# Nanobody design against a DNA alkylation repair protein

The target is a DNA alkylation repair protein from an Acidobacteriota bacterium.

Target sequence: MCFNLFDRTPHAWAKVTQWSSSKDEFVKRTAFALLWSLSVHDKRAGNEPFVQGLVLVERADDDERNFVKKAVNMALRAIGKRNRALNTAAVSVARRLAGSRNATARWVGKDALRETVGRSEETIKRPLTLSAMCCPSQTAPPTP

Starting nanobody (both chains are numbered sequentially): EVQLVESGGGLVQAGGSLRLSCVASGISFDLDYMAWYRQPPGNERDWVATILYDTTLYADSVKGRFTVSRDNAKNTLYLQMNSLEPEDTATYYCWDLRNGIWGQGTLVTVSS

Folding the sequences together gives this model.
Amino acid sequence: MCFNLFDRTPHAWAKVTQWSSSKDEFVKRTAFALLWSLSVHDKRAGNEPFVQGLVLVERADDDERNFVKKAVNMALRAIGKRNRALNTAAVSVARRLAGSRNATARWVGKDALRETVGRSEETIKRPLTLSAMCCPSQTAPPTP
Amino acid sequence: EVQLVESGGGLVQAGGSLRLSCVASGISFDLDYMAWYRQPPGNERDWVATILYDTTLYADSVKGRFTVSRDNAKNTLYLQMNSLEPEDTATYYCWDLRNGIWGQGTLVTVSS
């Protein structure tokens, strides 16, 4: 996995934080795609950085731009799949989002709850690709 | 604008208990994303526990001995520490994950 080398450095975590507040849709989407990739591939990291990732997910919960909200949802779900402790934490975040007055946050939370509560079926089947980070149009199948 | 003040540290014998408090002040404060860290003498800060909404997470070294809790009416985060061991000796800090703010710390010394 040629891109994963980048994912495993201190620079990757710094970029997640830096880019997650960007006004640019594709930069912000990339932040959460990177968070997703770290969640799936970084087997060495403990729980603490992913708890920080949940803070970033929640800060972005009202971003209605299609690529951002999908990346936020995917990152939330991936964090919840790492282990039992992070699953419990991700479910807590997802429950709060599902009760939000914001429609985007509700979607992010409700979709994540379908997967993360009680250990749902595996729903992330593809690694993050360079094209998904660079060319966000005509992307993955839509959600209902 | 948010300030965190820890208290409750002190000297305790091995096997003993202490309860640490972290009082938060400031506009828009909430206790939904809080953590405890500790810094043993001459070492880096280590994560101890996190409270995130209704979820608590613990470092393996403290599971079953430490309990994090909060009282939202008092804007106070607690760390109940039981069965203390000499390696628990450290300055304990509370941390606000949302605002990125540390408290001043409270020293816990566990003697054998």

All structures and outcomes here are computed predictions, with nothing measured in a lab.

## Candidate 1

Q: The binder's Tyr33 (CDR1) and Tyr53 (CDR2) both hydrogen-bond to target Glu58. Tyr33 also touches target Val55, and Tyr53 target Ser92, Val93 and Arg96. What happens with serine in place of Tyr33 and glutamate in place of Tyr53?

A: The candidate scores far below the starting design, which remains the current lead. No reliable pose emerges. Losing two rings and bringing an acid near Glu58 may both contribute.

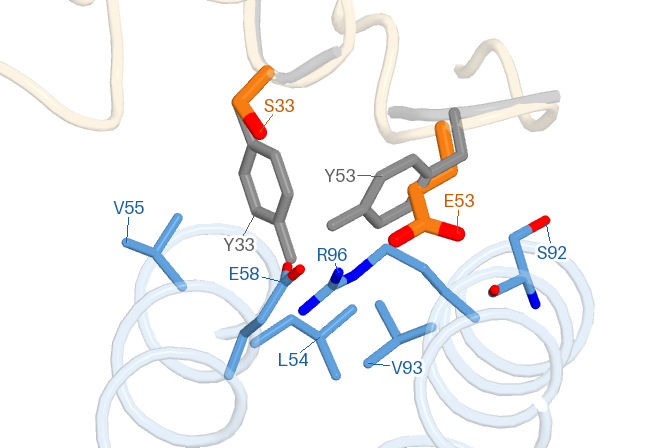
Ser33 and Glu53 overlaid on the earlier pose near target Val55, Glu58 and Arg96, with old side chains gray, new ones orange and target residues blue. These views use one predicted model apiece and draw its polar contacts as dashes; a bond that most other predictions lack is treated as absent in the text.

## Candidate 2

Q: Binder Tyr33 touches target Val55 and Glu58, while Gly100 in CDR3 has no lasting contact. What about arginine in place of each?

A: Binding is far more likely, by the model, and this becomes the current lead. Arg33 rests against Val55 and forms a salt bridge with Glu58, despite the target's positive Arg96 nearby. Arg100 only grazes target Thr17 and Gln52, while binder Trp95 and the Leu97 backbone gain hydrogen bonds to Gln52. The salt bridge is a plausible cause, but neither change is tested alone.

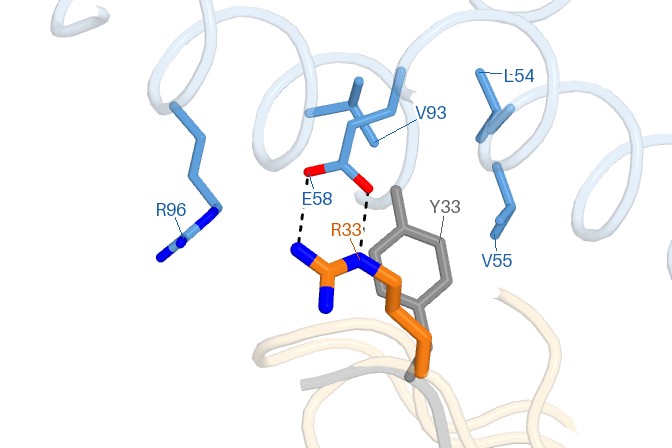
Arginine in place of Tyr33, near target Val55, Glu58 and Arg96.

## Candidate 3

Q: In CDR1, Asp32 brushes target Arg96, and Arg33 pairs with target Glu58. What follows from glutamate in place of Asp32 and asparagine in place of Arg33?

A: The pair is predicted to diminish binding greatly. Glu32 forms a salt bridge with Arg96, but Asn33 holds no contact, and both hydrogen bonds to target Gln52 disappear. The new charge pair apparently cannot cover those losses.

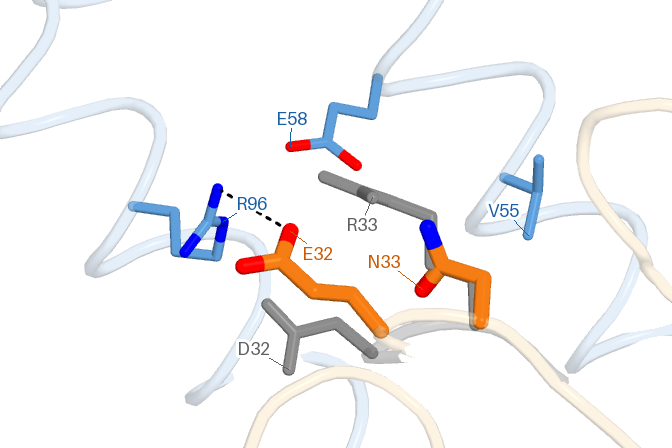
Glutamate in place of Asp32 and asparagine in place of Arg33, near target Val55, Glu58 and Arg96.

## Candidate 4

Q: Asp54 in CDR2 hydrogen-bonds to target Ser92, and Arg98 in CDR3 skims target Val55 and Arg59. How do phenylalanine in place of Asp54 and leucine in place of Arg98 fare?

A: They are disfavored by the calculation. Phe54 lies against Ser92 and Leu98 against Arg59. Nonpolar contact with these polar residues may not repay the lost hydrogen bond.

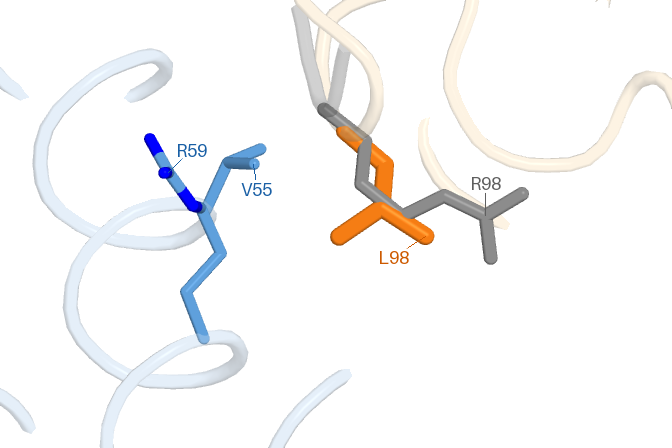
Leucine in place of Arg98, beside target Val55 and Arg59.

## Candidate 5

Q: Leu52 in CDR2 nestles against target Val51, Leu54 and Val93. What does proline in place of Leu52 do?

A: It is expected to hurt badly, and the binder cannot be placed with confidence. Proline probably covers this hydrophobic patch poorly and may distort the loop.

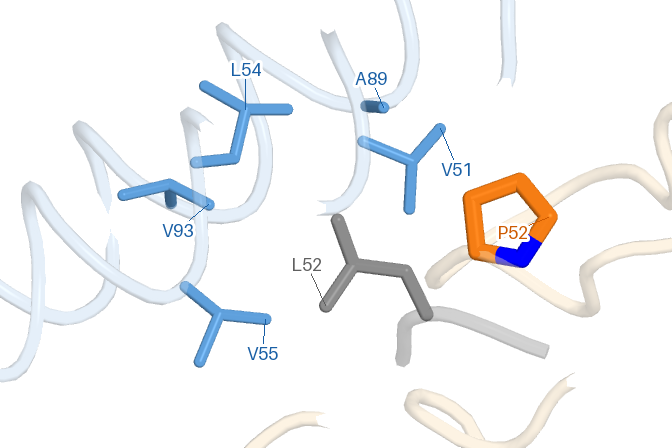
Proline in place of Leu52, near target Val51, Leu54 and Val93.

## Candidate 6

Q: Binder Arg33 touches target Val55 and pairs with Glu58. What about tryptophan in place of Arg33?

A: This scores below the current lead. Trp33 contacts target Leu54, Val55, Glu58 and Val93, but the salt bridge goes, as do hydrogen bonds from binder Tyr53 and Trp95 to target Arg96 and Gln52, respectively. Charge pairing seems worth more here than bulk.

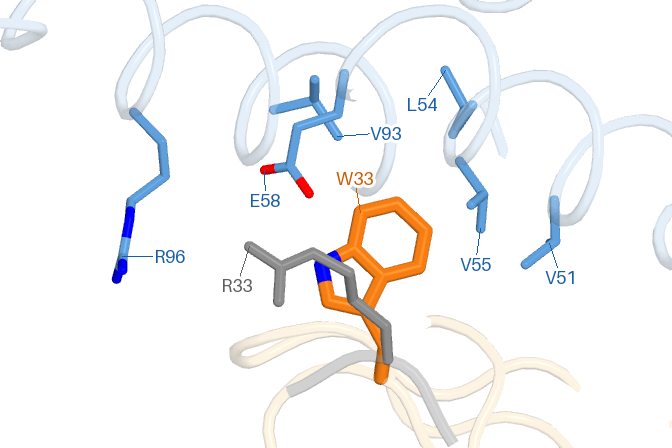
Tryptophan in place of Arg33, among target Leu54, Val55, Glu58 and Val93.

## Candidate 7

Q: Binder Asp32 grazes target Arg96, while Tyr53 hydrogen-bonds to target Glu58 and Arg96. What happens with leucine in place of Asp32 and glutamate in place of Tyr53?

A: The candidate is far less likely to bind, by the model, and has no dependable pose. Glu53 also appears in candidate 1, which suggests trouble from losing the ring or facing Glu58 with another acid, without proving it.

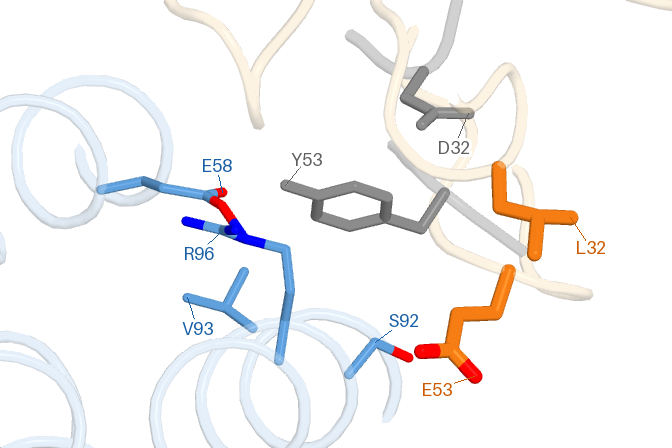
Leucine in place of Asp32 and glutamate in place of Tyr53, near target Glu58 and Arg96.

## Candidate 8

Q: Binder Leu52 covers target Val51, Leu54 and Val93, and Tyr53 links target Glu58 and Arg96. How do valine in place of Leu52 and leucine in place of Tyr53 fare?

A: They are strongly disfavored by the calculation, leaving the pose uncertain. Hydrophobicity alone seems insufficient: valine has less reach, and leucine's side chain cannot hydrogen-bond.

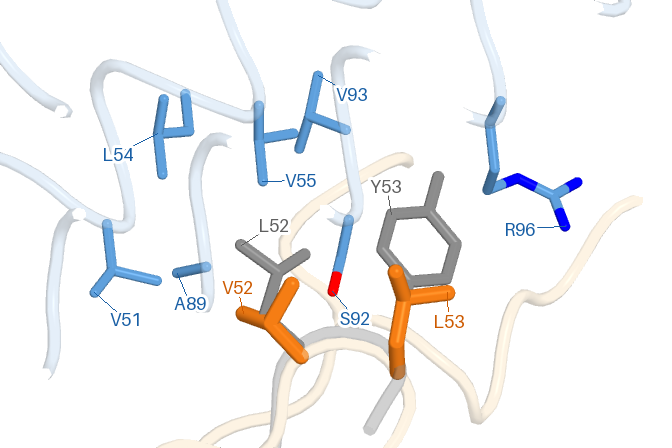
Val52 and Leu53 overlaid on the earlier pose near target Val51, Leu54, Val93 and Arg96.

## Candidate 9

Q: Besides making hydrogen bonds, binder Tyr53 lies against target Ser92, Val93 and Arg96. What does threonine in place of Tyr53 do alone?

A: It is predicted to diminish binding sharply, with no trustworthy pose. Threonine keeps a hydroxyl but is probably too short to span this site as a ring does.

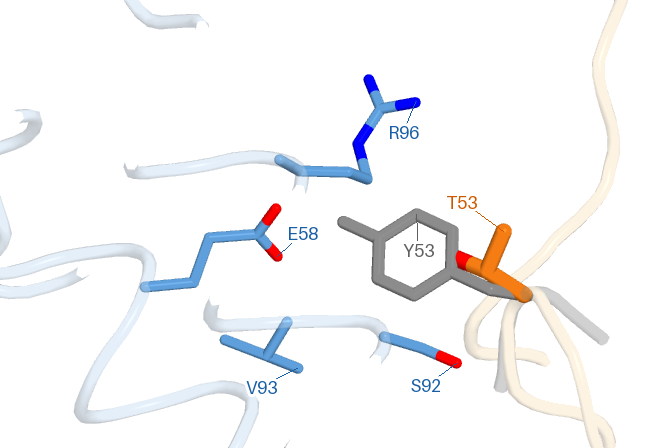
Threonine in place of Tyr53, overlaid on the earlier pose near target Glu58, Ser92, Val93 and Arg96.

## Candidate 10

Q: Leu97 in CDR3 touches target Val51, Gln52 and Val55, and its backbone hydrogen-bonds to Gln52. What about glycine in place of Leu97?

A: This scores far below the current lead. Gly97 only brushes target Val55 and Arg59. Contacts appear elsewhere, including a salt bridge from binder Asp32 to target Arg96, but lost hydrophobic packing and a looser loop probably outweigh them.

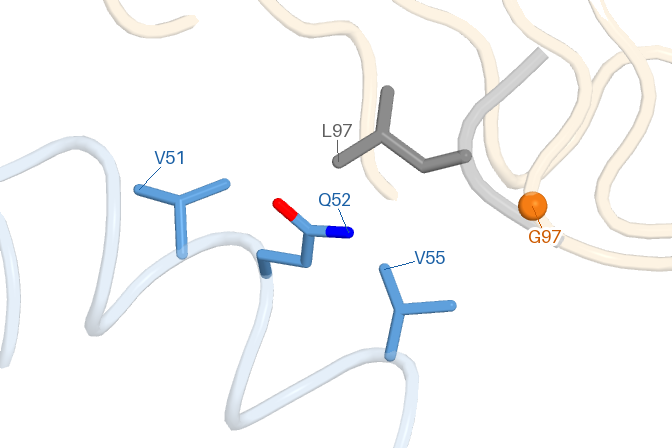
Glycine in place of Leu97, near target Val51, Gln52 and Val55.

## Candidate 11

Q: Leu57 in CDR2 contacts target Asn47, Val51 and Ala85, while binder Leu97 covers target Val51, Gln52 and Val55. What follows from aspartate in place of Leu57 and methionine in place of Leu97?

A: The pair is expected to hurt greatly, and no convincing pose is found. A charge against a largely nonpolar patch is a likely cause, though methionine may contribute.

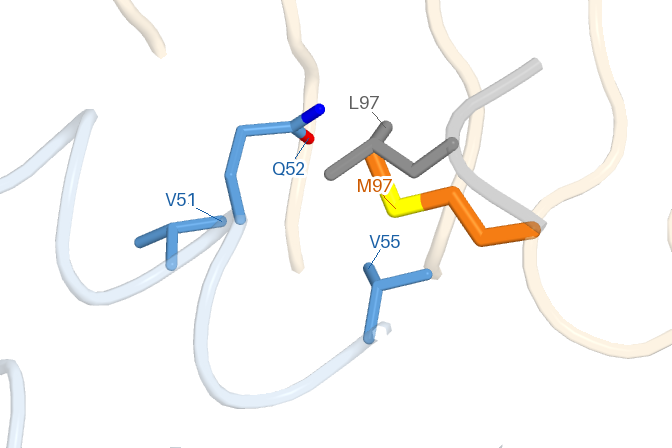
Methionine in place of Leu97, near target Val51, Gln52 and Val55.

## Candidate 12

Q: Binder Asp32 makes only glancing contact with target Arg96. What does leucine in place of Asp32 do alone?

A: It is predicted to boost binding and joins the current lead. Leu32 also just grazes Arg96, while binder Arg98 now rests against target Arg59. These contacts do not clearly explain the gain, but the result points to Glu53 as the problem in candidate 7.

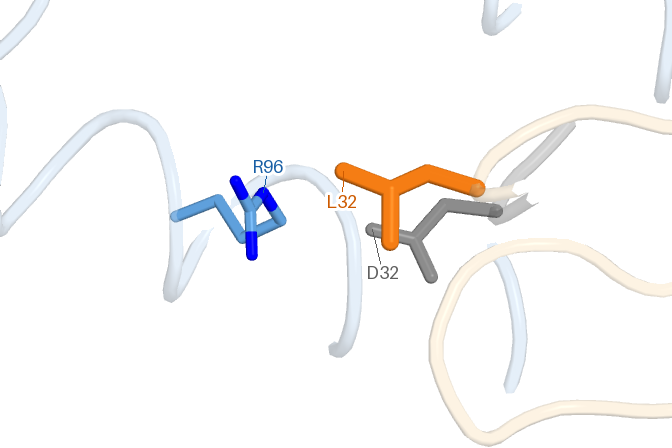
Leucine in place of Asp32, beside target Arg96.

## Candidate 13

Q: In CDR2, Asp54 now only skims target Ser92, and Thr55 sits against target Thr88 and Ala89. What about leucine in place of Asp54 and histidine in place of Thr55?

A: Binding is much less likely, by the model. Leu54 has no stable contact, His55 meets Thr88 and Ser92, and binder Leu97 loses its contact with target Val51 and its hydrogen bond to Gln52. The bulkier histidine may shift the binder, though either change could be responsible.

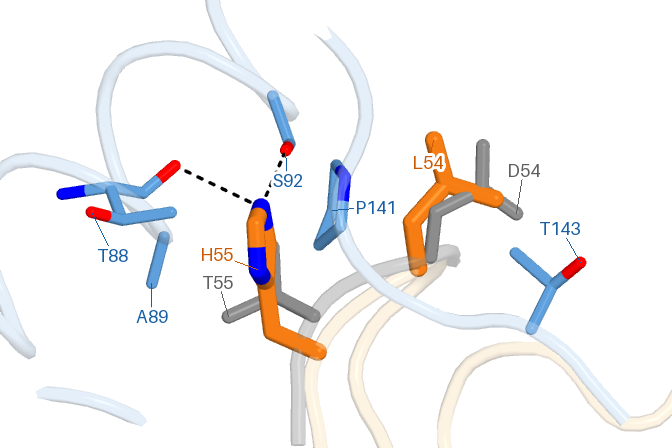
Leucine in place of Asp54 and histidine in place of Thr55, near target Thr88, Ala89 and Ser92.

## Candidate 14

Q: Binder Tyr53 hydrogen-bonds to target Glu58 and touches Ser92, Val93 and Arg96. How does histidine in place of Tyr53 fare?

A: It scores about level with the current lead, which keeps tyrosine. His53 lies against Glu58 and Arg96 and hydrogen-bonds to both. Unlike glutamate, leucine or threonine, it offers a ring that can hydrogen-bond, which is probably what this position needs.

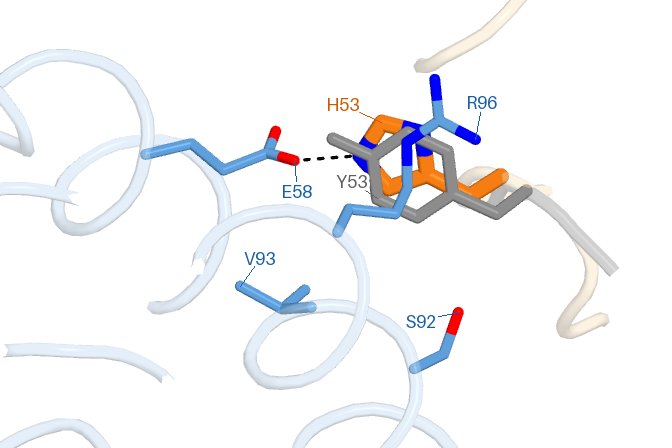
Histidine in place of Tyr53, among target Glu58, Ser92, Val93 and Arg96.

## Candidate 15

Q: Binder Arg33 pairs with target Glu58, and Leu97 contacts target Val51, Gln52 and Val55. What happens with histidine in place of Arg33 and proline in place of Leu97?

A: The pair is heavily disfavored by the calculation. Both new residues touch Val55, and Pro97's backbone hydrogen-bonds to target Arg59. Losing both the Arg33 salt bridge and the backbone bond to Gln52 may explain the drop.

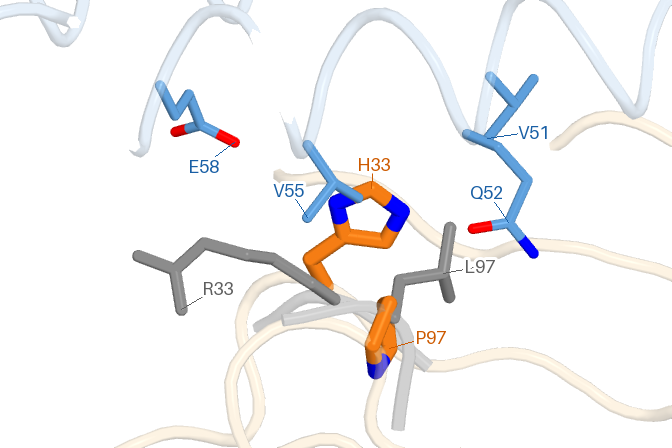
Histidine in place of Arg33 and proline in place of Leu97, near target Val51, Gln52, Val55 and Glu58.

## Candidate 16

Q: Binder Thr55 touches target Thr88 and Ala89. Binder Arg98 now pairs with target Glu58 but lies against the like-charged target Arg59, to which its backbone hydrogen-bonds. What about alanine in place of Thr55 and tryptophan in place of Arg98?

A: The pair is expected to help, and both enter the current lead. Ala55 retains threonine's contacts. Trp98 keeps the backbone bond and spreads over target Val55, Glu58 and Arg59, while binder Leu57 gains target Leu86. Broader packing and less repulsion are plausible reasons, though the credit cannot be divided.

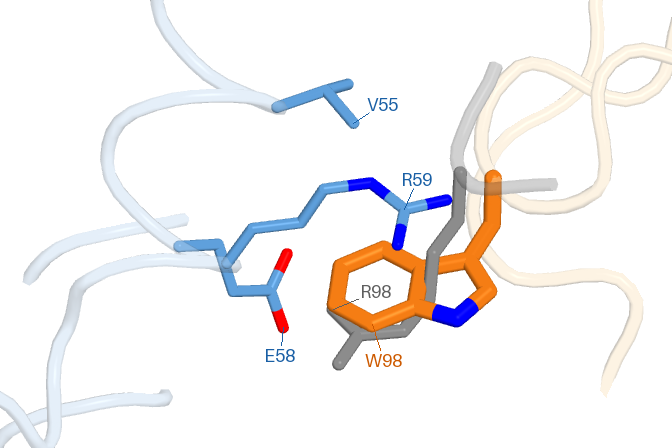
Tryptophan in place of Arg98, beside target Val55, Glu58 and Arg59.

## Candidate 17

Q: Binder Leu57 contacts target Asn47, Val51, Ala85 and Leu86, while Asn99 in CDR3 brushes target Arg59. How do threonine in place of Leu57 and valine in place of Asn99 fare?

A: They score below the current lead. Thr57 keeps only Ala85, and Val99 has no persistent contact. The shorter, more polar threonine probably leaves the patch underfilled, though its effect is not isolated.

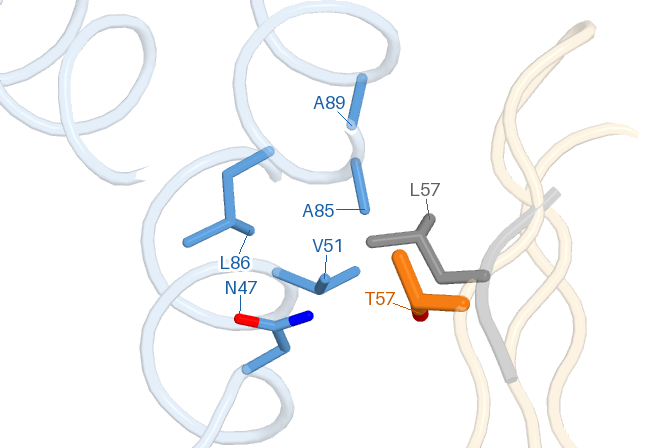
Threonine in place of Leu57, near target Asn47, Val51, Ala85 and Leu86.

## Candidate 18

Q: Binder Arg33 pairs with target Glu58, and Trp98 covers target Val55, Glu58 and Arg59. What follows from histidine in place of Arg33 and lysine in place of Trp98?

A: They are predicted to diminish binding. His33 hydrogen-bonds to Glu58, and Lys98 keeps only the backbone bond to Arg59. The lost salt bridge and ring packing may both matter.

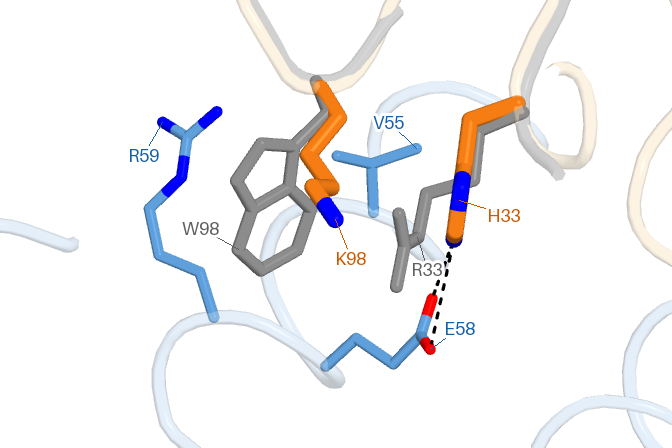
Histidine in place of Arg33 and lysine in place of Trp98, near target Val55, Glu58 and Arg59.

## What the predictions favor

Candidate 16 is the best overall, scoring far above the start with a confidently predicted interface. It carries Leu32, Arg33, Ala55, Trp98 and Arg100.

Final sequence: EVQLVESGGGLVQAGGSLRLSCVASGISFDLLRMAWYRQPPGNERDWVATILYDATLYADSVKGRFTVSRDNAKNTLYLQMNSLEPEDTATYYCWDLWNRIWGQGTLVTVSS

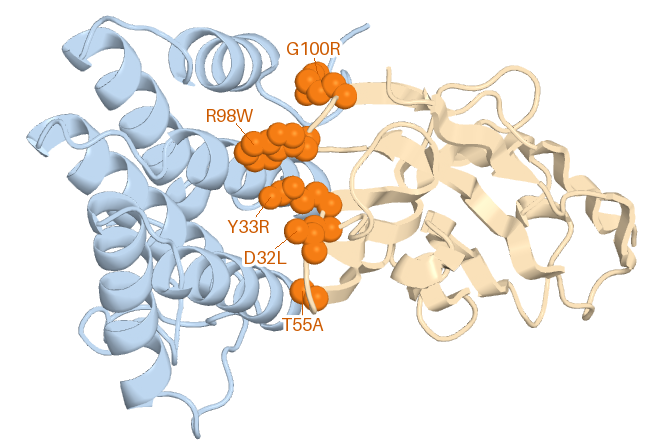
The final complex, with the target pale blue, the binder pale orange and side chains that differ from the start as orange spheres.

On this helical surface, the predictions favor engaging target Glu58 with arginine at binder position 33 and a hydrogen-bonding ring, tyrosine or histidine, at 53. They favor leucines at binder positions 52, 57 and 97 to cover the nonpolar patch around target Val51, Leu54, Val55, Ala85 and Val93. In the binder, tryptophan at 98 is favored together with a small alanine at 55, and leucine is preferred to aspartate at 32. Framework Tyr37 and Trp47 contact target Glu48 but are never varied.

The calculations argue against giving up the Arg33 salt bridge, removing the binder's ring at 53, or using proline at 52 or glycine at 97. Less certainly, because the evidence comes from paired changes, they also disfavor histidine at 55, short polar side chains at 57 and proline at 97.